The target is an ABC transporter permease from Bacillaceae.

Target sequence: MGIRFLGLTTGPFRVPSKVSGDPVGTNPDIVLVEVMNPTHTDLEAEFFADFGTEPGSPLTHVFPSGVITFPADSLITLAVPVTFVPGQVVRVSMTGDVRRNGTLLEVEVIGIRSSDDMNEPTMFFRHHDLFPTNNITRPTLGGASSNGQWKFISK

Starting binder sequence: SKAEYYRRRIVRELERNVEEAERDPDTIVRIYDAFLDEISDEDEQDIVVIIFTDELERLLRRHPELLSPRMREILRELQLARGIAERRLEHQ

Co-folded model of the target and the binder:
Amino acid sequence: MGIRFLGLTTGPFRVPSKVSGDPVGTNPDIVLVEVMNPTHTDLEAEFFADFGTEPGSPLTHVFPSGVITFPADSLITLAVPVTFVPGQVVRVSMTGDVRRNGTLLEVEVIGIRSSDDMNEPTMFFRHHDLFPTNNITRPTLGGASSNGQWKFISK
Amino acid sequence: SKAEYYRRRIVRELERNVEEAERDPDTIVRIYDAFLDEISDEDEQDIVVIIFTDELERLLRRHPELLSPRMREILRELQLARGIAERRLEHQ
Repeated sequence: MGIRFLGLTTGPFRVPSKVSGDPVGTNPDIVLVEVMNPTHTDLEAEFFADFGTEPGSPLTHVFPSGVITFPADSLITLAVPVTFVPGQVVRVSMTGDVRRNGTLLEVEVIGIRSSDDMNEPTMFFRHHDLFPTNNITRPTLGGASSNGQWKFISK
Repeated sequence: SKAEYYRRRIVRELERNVEEAERDPDTIVRIYDAFLDEISDEDEQDIVVIIFTDELERLLRRHPELLSPRMREILRELQLARGIAERRLEHQ
């Protein structure tokens, strides 16, 4: 039983079999988290992802990103360290210097097709699409792990 | 004030449960969860996280017999949550 942390979440969303407007088999497979710090202060946040494929089965928990520092006046893009497949239902959550009203870090979550970076509109969450949750539990509390290797995207 | 209202309630619930918390430290987590479950406002939840952590620290100074490996883990998690809540409220 762990302490529940406060934060924001996308809620669940499904990976479709294609990017909208394209043929089946051209699905989005990468989930990005784009984080802008428009303030004059360095801010901190940690990101989480969970997903399921089969109803009735336990969720798969991606190892957390660990606490990341977002320098003042910056943009950082992270990738969830999973290549997703159609039918998976994904939830991205975040704790730290993130508030629903966007007064700290500003965050969007977006699904893309890795082959050409095409965005998938049904996997697109602006900051105002994120909603408060108190169901974020840090599974690595007391023993931080590098297994949650969320990748920083430079372009 | 809302802060004083929550402080009084949190102190009461912690003091009522000292014996149970000695037997089962997860009693503290259940009390914490109950306060969070009744609050929908983001700022009020941040206030409760701060106050609950402060009052648990005070309780543990009064009742050092409650300090077990599990209670230390609970406290560490709450101290992390407090730091986040404090930063969020400070930047309003």

All structures and binding changes described here are computational predictions, not experimental observations.

What does the substitution R30Q do to the starting binder?

Prediction: It is predicted to be tolerated, with no clear gain, so the starting design remains the incumbent, the best so far. R30, on binder helix 2, rests against target M1, whereas Q30 has no lasting partner on the target. That contact appears dispensable.

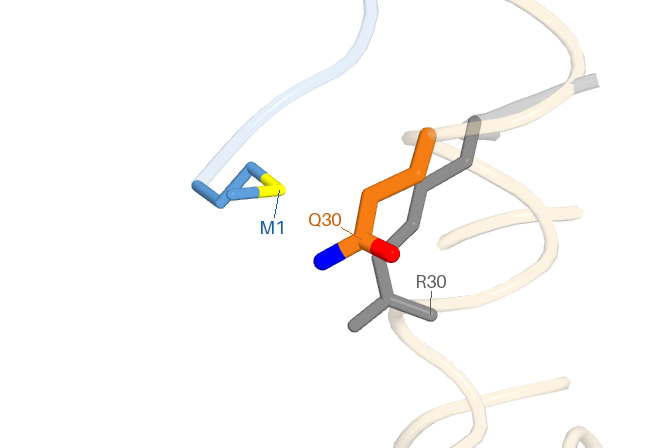
R30Q beside target M1, with the old side chain in gray, the new one in orange and the target in blue. Dashes in these pictures mark polar contacts in a single prediction; the discussion ignores those that don't recur across predictions.

How does D33Q+E42D+R88E compare with the incumbent?

Prediction: This variant is predicted to be severely damaging. In the incumbent, binder D33 and E42 form salt bridges with target R4 and R99 respectively, and binder R88 hydrogen-bonds to the backbone of target V98. The variant cannot be placed reliably on the target, so its contacts are unknown and no single substitution can be blamed.

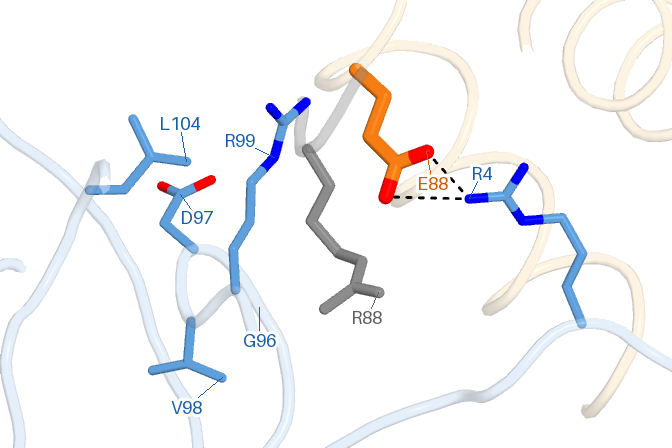
The R88E site with target R4, G96, D97, V98, R99 and L104.

What happens with L36K+E42K+L80A?

Prediction: The combination is expected to be highly damaging, and it yields no dependable bound structure. Binder L36 and L80 originally meet the hydrophobic target residues L6 and F5, while binder E42 pairs with target R99. Giving up nonpolar surface and putting lysine near an arginine could both contribute.

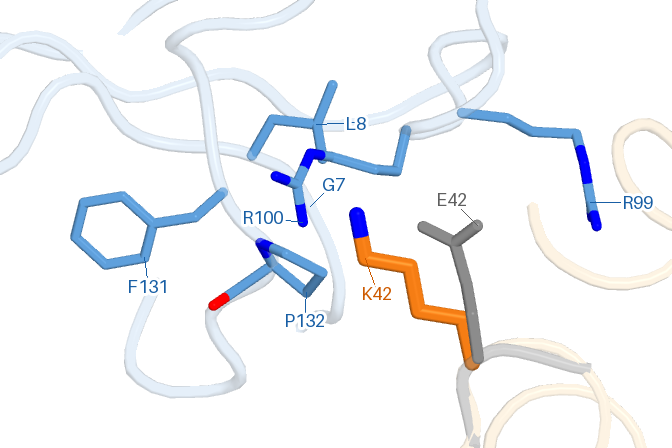
E42K, with the variant laid onto the earlier design's pose, near target L8, R99, R100 and P132.

What is the effect of D33E+Q92K?

Prediction: The pair is predicted to be damaging. Binder E33 keeps the aspartate's salt bridge to target R4, while K92, at the binder's end, gives up a faint contact with target R99. Elsewhere, binder V29 and R30 leave target M1, and binder R88 no longer lies against target R99. The longer acid may shift the fit, though its effect is not isolated.

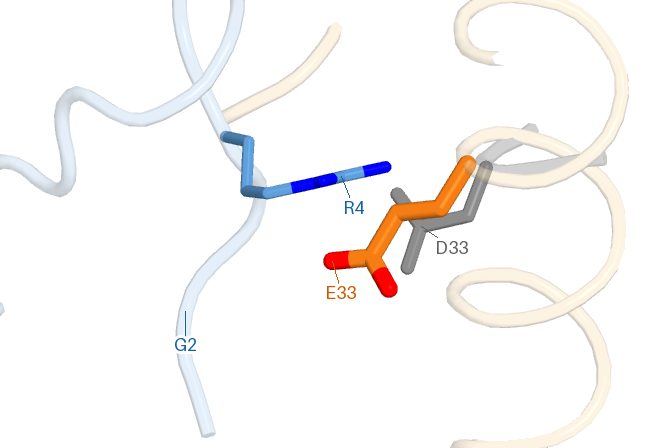
D33E beside target G2 and R4.

How does R88H fare?

Prediction: It is predicted to be advantageous, and this variant becomes the incumbent. R88, on binder helix 4, holds a positive charge close to target R99. The shorter, largely neutral histidine still touches R99, makes a backbone hydrogen bond with it and also bonds to the backbone of target G96. Relief of repulsion is a plausible reason, although the earlier variant containing R88E suggests that removing the positive charge is no guarantee. The gain comes despite binder E42 and D46 losing their salt bridges to target R99.

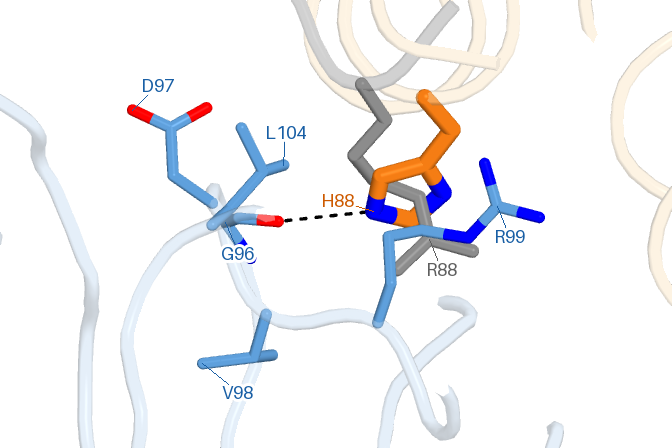
R88H among target G96, D97, V98, R99 and L104.

With H88 in place, what does Y32W+Q45S+E77I do?

Prediction: Together these are predicted to be severely damaging. In the incumbent, binder Y32 and E77 flank target I3 and hydrogen-bond to the backbone of target R4 and I3 respectively, while binder Q45 meets target L6. Isoleucine cannot make the glutamate's side-chain hydrogen bond, but with no trustworthy placement of the variant, the cause remains uncertain.

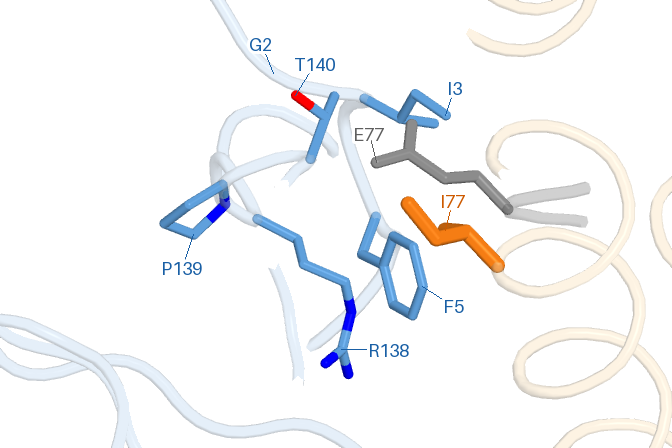
The E77I site with target G2, I3, F5 and R138.

What follows from D33A+I84W+H91Y?

Prediction: The set is predicted to be advantageous, and all three substitutions enter the incumbent. On binder helix 4, W84 keeps the isoleucine's contacts with target F5 and G96, extends to target V67 and T95, and hydrogen-bonds to target E44. Binder Y91 stays against target L104 and adds a hydrogen bond to target T41. Nearby, binder E77 gains contact with target F5 and a salt bridge to target R138.

Binder A33 still touches target R4 but loses the aspartate's polar bonds. Large aromatic side chains that can also hydrogen-bond seem to suit this surface, though the credit cannot be divided among the substitutions.

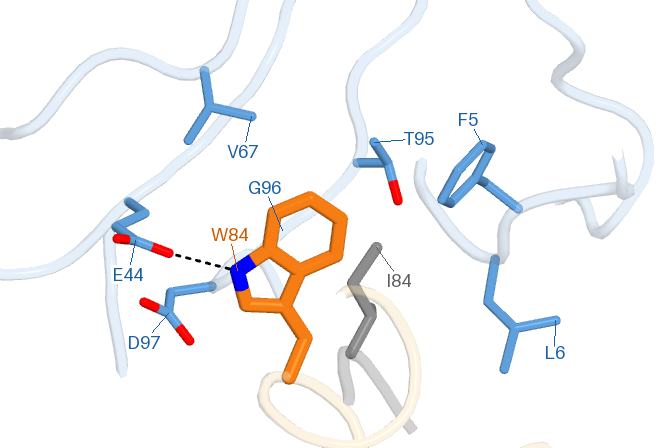
I84W with target F5, E44, V67, T95 and G96.

How does the new incumbent respond to D26N+L36I?

Prediction: The change is predicted to be damaging. Binder position 26 only grazes target M1 with either side chain. I36, on helix 2, sits closer to target N134 than the leucine does, and binder D37 gains a hydrogen bond there. However, binder A33 parts from target R4 and binder E42 from target P132, losses that may outweigh the gains.

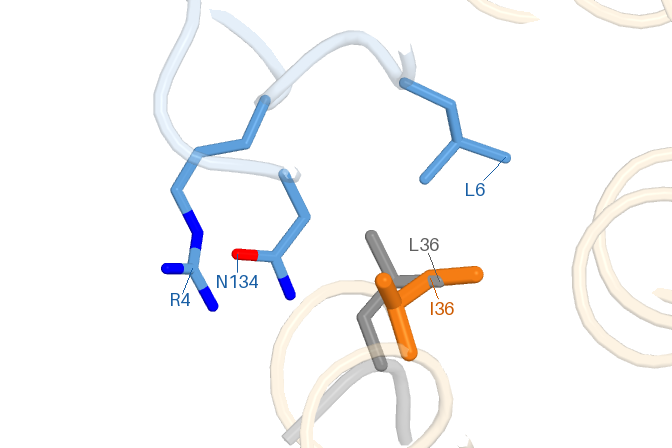
L36I near target R4, L6 and N134.

What comes of A33N+E77Y+L80R?

Prediction: A strongly damaging effect is predicted. Binder N33 adds a hydrogen bond to the backbone of target R4, and binder R80 reaches target V67. Y77 stays against target I3 and F5 but lacks the glutamate's bond to the I3 backbone and its salt bridge to target R138. Binder V49 and L78 also lose hydrophobic contacts. Removing E77 is a reasonable suspect, but only one of several.

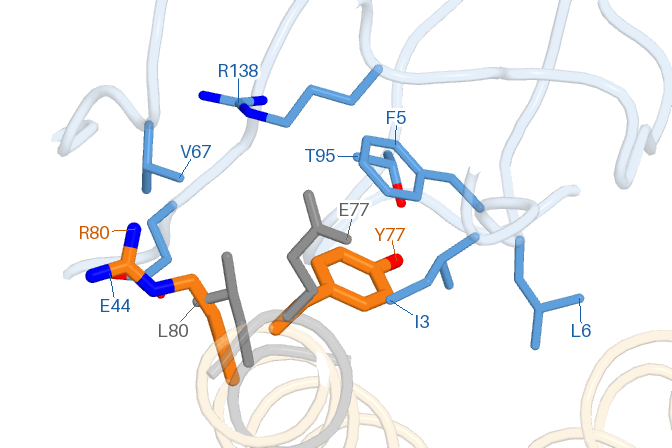
E77Y and L80R with target I3, F5, E44, V67 and R138.

What does D46G do?

Prediction: It is predicted to be severely damaging. Both residues merely brush target L6, so direct contacts do not explain the result. Glycine may destabilize binder helix 3, which would fit the wider disturbance: binder D43 loses its salt bridge to target R99, and binder W84 its hydrogen bond to target E44.

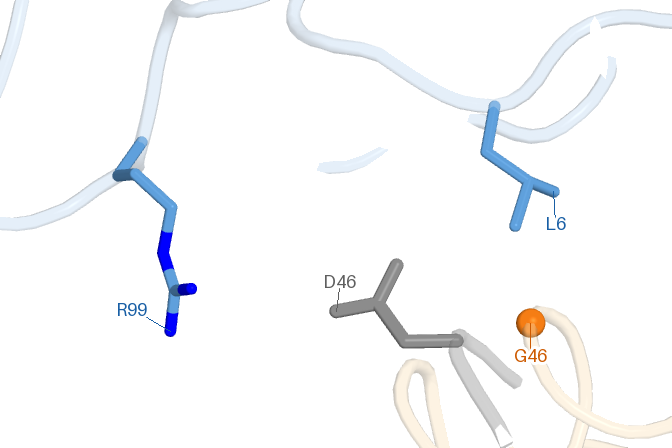
D46G near target L6 and R99.

How does E42W+Q45R+I74K perform?

Prediction: This variant is expected to be damaging. Binder W42 keeps the contact with target P132 and spreads onto target L6 and G7, while R45 meets L6 as the glutamine does. Binder K74 bonds to the backbone of target M1, but binder R70 loses its own bond there, and binder A33 leaves target R4. Added contact need not improve the modelled fit.

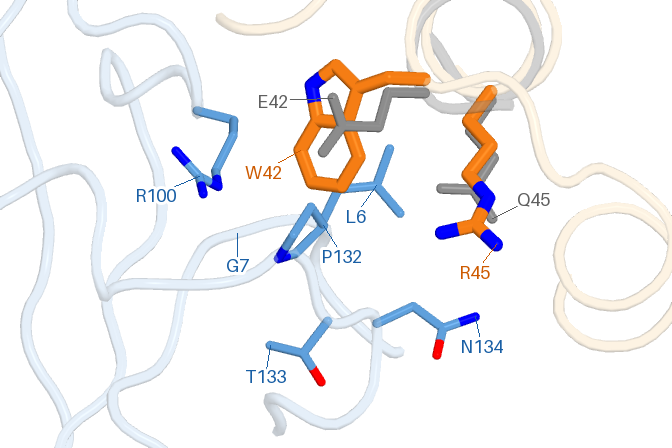
E42W and Q45R with target L6, G7, R100, P132 and N134.

What is the result of A34E?

Prediction: The substitution is predicted to be tolerated, with essentially no change, and is not carried forward. Neither alanine nor glutamate at this helix 2 position engages the target consistently, which probably explains why the added charge matters so little.

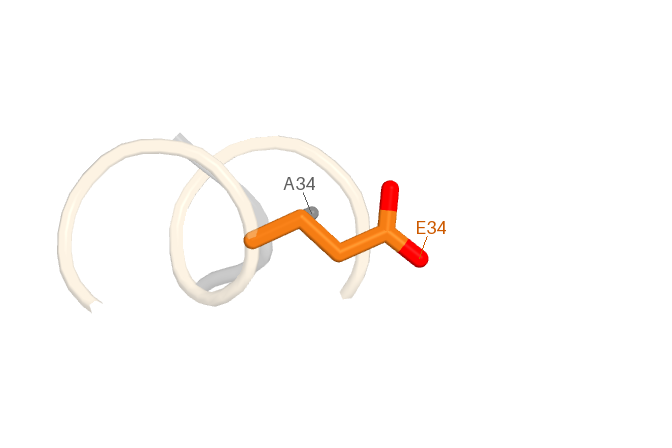
A34E, with no target residue close enough to be drawn.

What happens when E77R is made alone?

Prediction: It is predicted to be highly damaging. Binder R77 still lies against target I3 and F5 and finds a salt bridge with target E46. Yet the hydrogen bond to the I3 backbone disappears, and attraction to target R138 gives way to neighbouring positive charges. This isolated change supports the inference that position 77 needs an acidic hydrogen-bond acceptor.

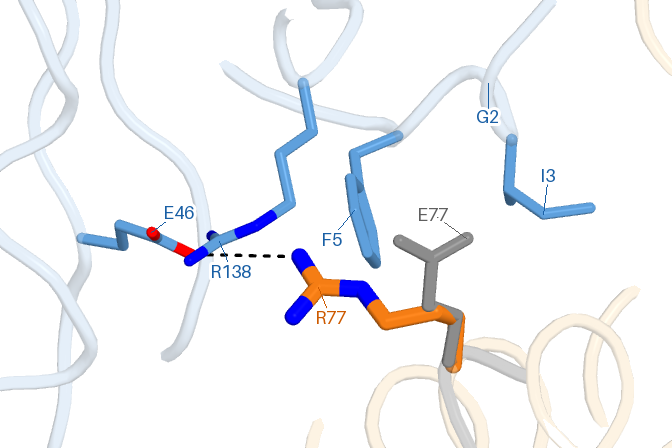
E77R with target G2, I3, F5, E46 and R138.

How does V29F compare with the incumbent?

Prediction: The computed effect is severely damaging. V29, on binder helix 2, touches target I3, and phenylalanine extends that reach to target R4 and F5. Meanwhile binder Y32 loses target I3, and binder A33 and D37 lose their hold on target R4. The ring appears to crowd out its neighbours, and new bonds from binder E42 do not compensate.

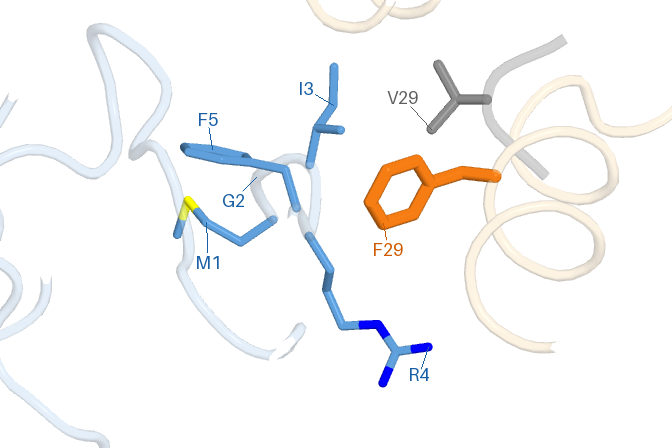
V29F beside target M1, G2, I3, R4 and F5.

What does D43N+I47E bring?

Prediction: The pair is predicted to be advantageous and joins the incumbent. On binder helix 3, N43 gives up the aspartate's salt bridge to target R99, and binder D46 takes up that pairing. Position 47 has no persistent target contact before or after. D46 may be the better placed partner here, but the contacts explain little, and neither substitution is tested alone.

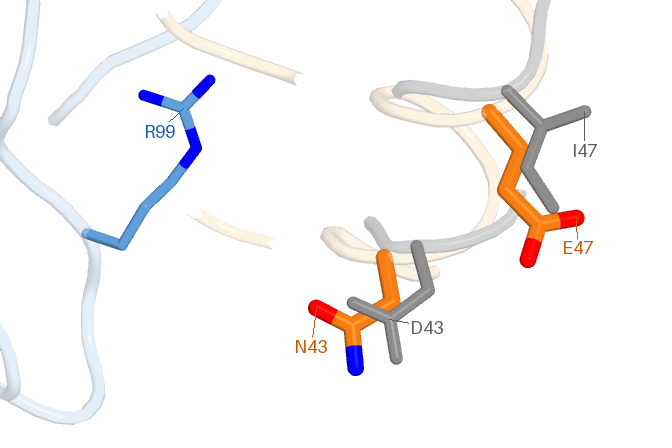
D43N and I47E with target R99.

On that background, how does Q45G+R70S+Q92I fare?

Prediction: These substitutions are predicted to be tolerated, roughly matching the incumbent without replacing it. Binder Q45 contacts target L6 and N134, whereas glycine only skims L6. S70 drops the arginine's bond to the backbone of target M1, and binder position 92 stays at the fringe of target N101. The lost contacts may be minor, or offset by new ones from binder V29 to target G2 and binder E42 to target R100.

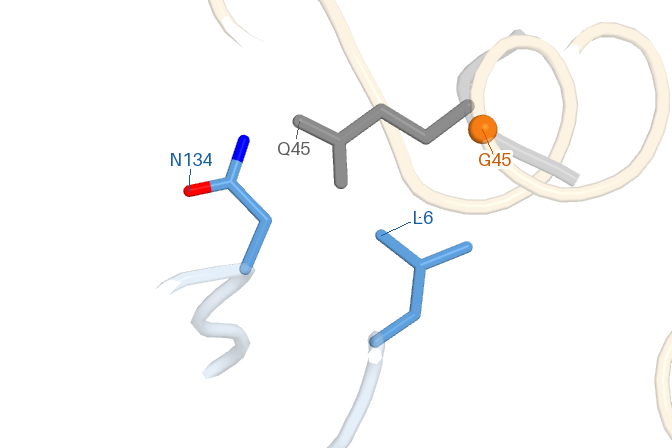
Q45G near target L6 and N134.

What is the effect of A33R+I39Q?

Prediction: It is predicted to be strongly damaging. Binder A33 sits against target R4, but R33 makes only glancing contact with target I3 and R4. In a binder loop, Q39 loses the isoleucine's slight touch on target N134. A long positive side chain probably fits poorly beside target R4, though the loop change may also matter.

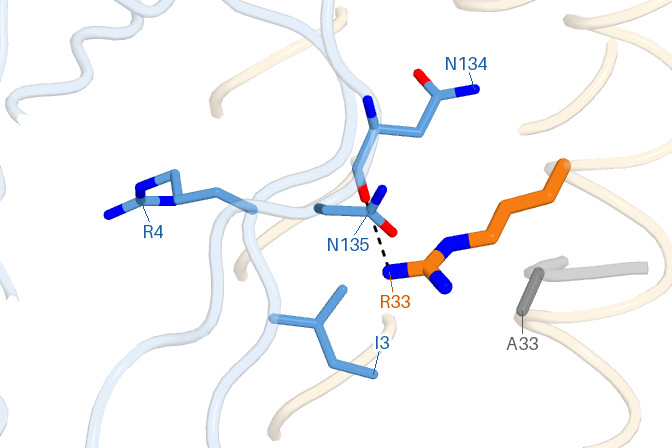
A33R with target I3, R4, N134 and N135.

The best design overall carries D33A+D43N+I47E+I84W+R88H+H91Y. It is predicted to be far better than the starting binder, and its interface is modelled with confidence.

Final binder sequence: SKAEYYRRRIVRELERNVEEAERDPDTIVRIYAAFLDEISDENEQDEVVIIFTDELERLLRRHPELLSPRMREILRELQLARGWAERHLEYQ

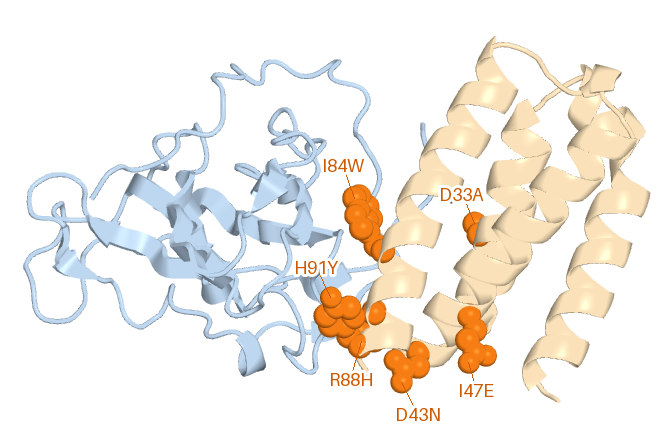
The final complex, with the target in pale blue, the binder in pale orange and side chains that differ from the start as orange spheres.

The predictions favor a binder whose helix 4 combines nonpolar contact with well placed polar groups. Glutamate at 77 serves both the backbone of target I3 and the charge of target R138, while binder L78 and A81 cover target I3 and F5. Tryptophan at 84 and tyrosine at 91, favored as a set with alanine at 33, offer broad rings and hydrogen bonds to target E44 and T41. Binder R87 pairs with target D97, and histidine is preferred to arginine at 88, beside target R99.

On helices 2 and 3, the predictions favor compact side chains at 29 and 33, with binder Y32 against target I3 and binder L36 and V49 against target L6. Aspartates at 37 and 46 meet target R4 and R99, the latter in the company of binder N43 and E47. The contacts of binder positions 30, 45 and 70 appear more negotiable.

The clearest things to avoid, according to the predictions, are arginine at 77, a bulky ring at 29 and glycine at 46. More generally, they argue against placing positive charge close to target R4, R99 or R138, and against gaining new contacts at the expense of those along the target's N-terminal segment.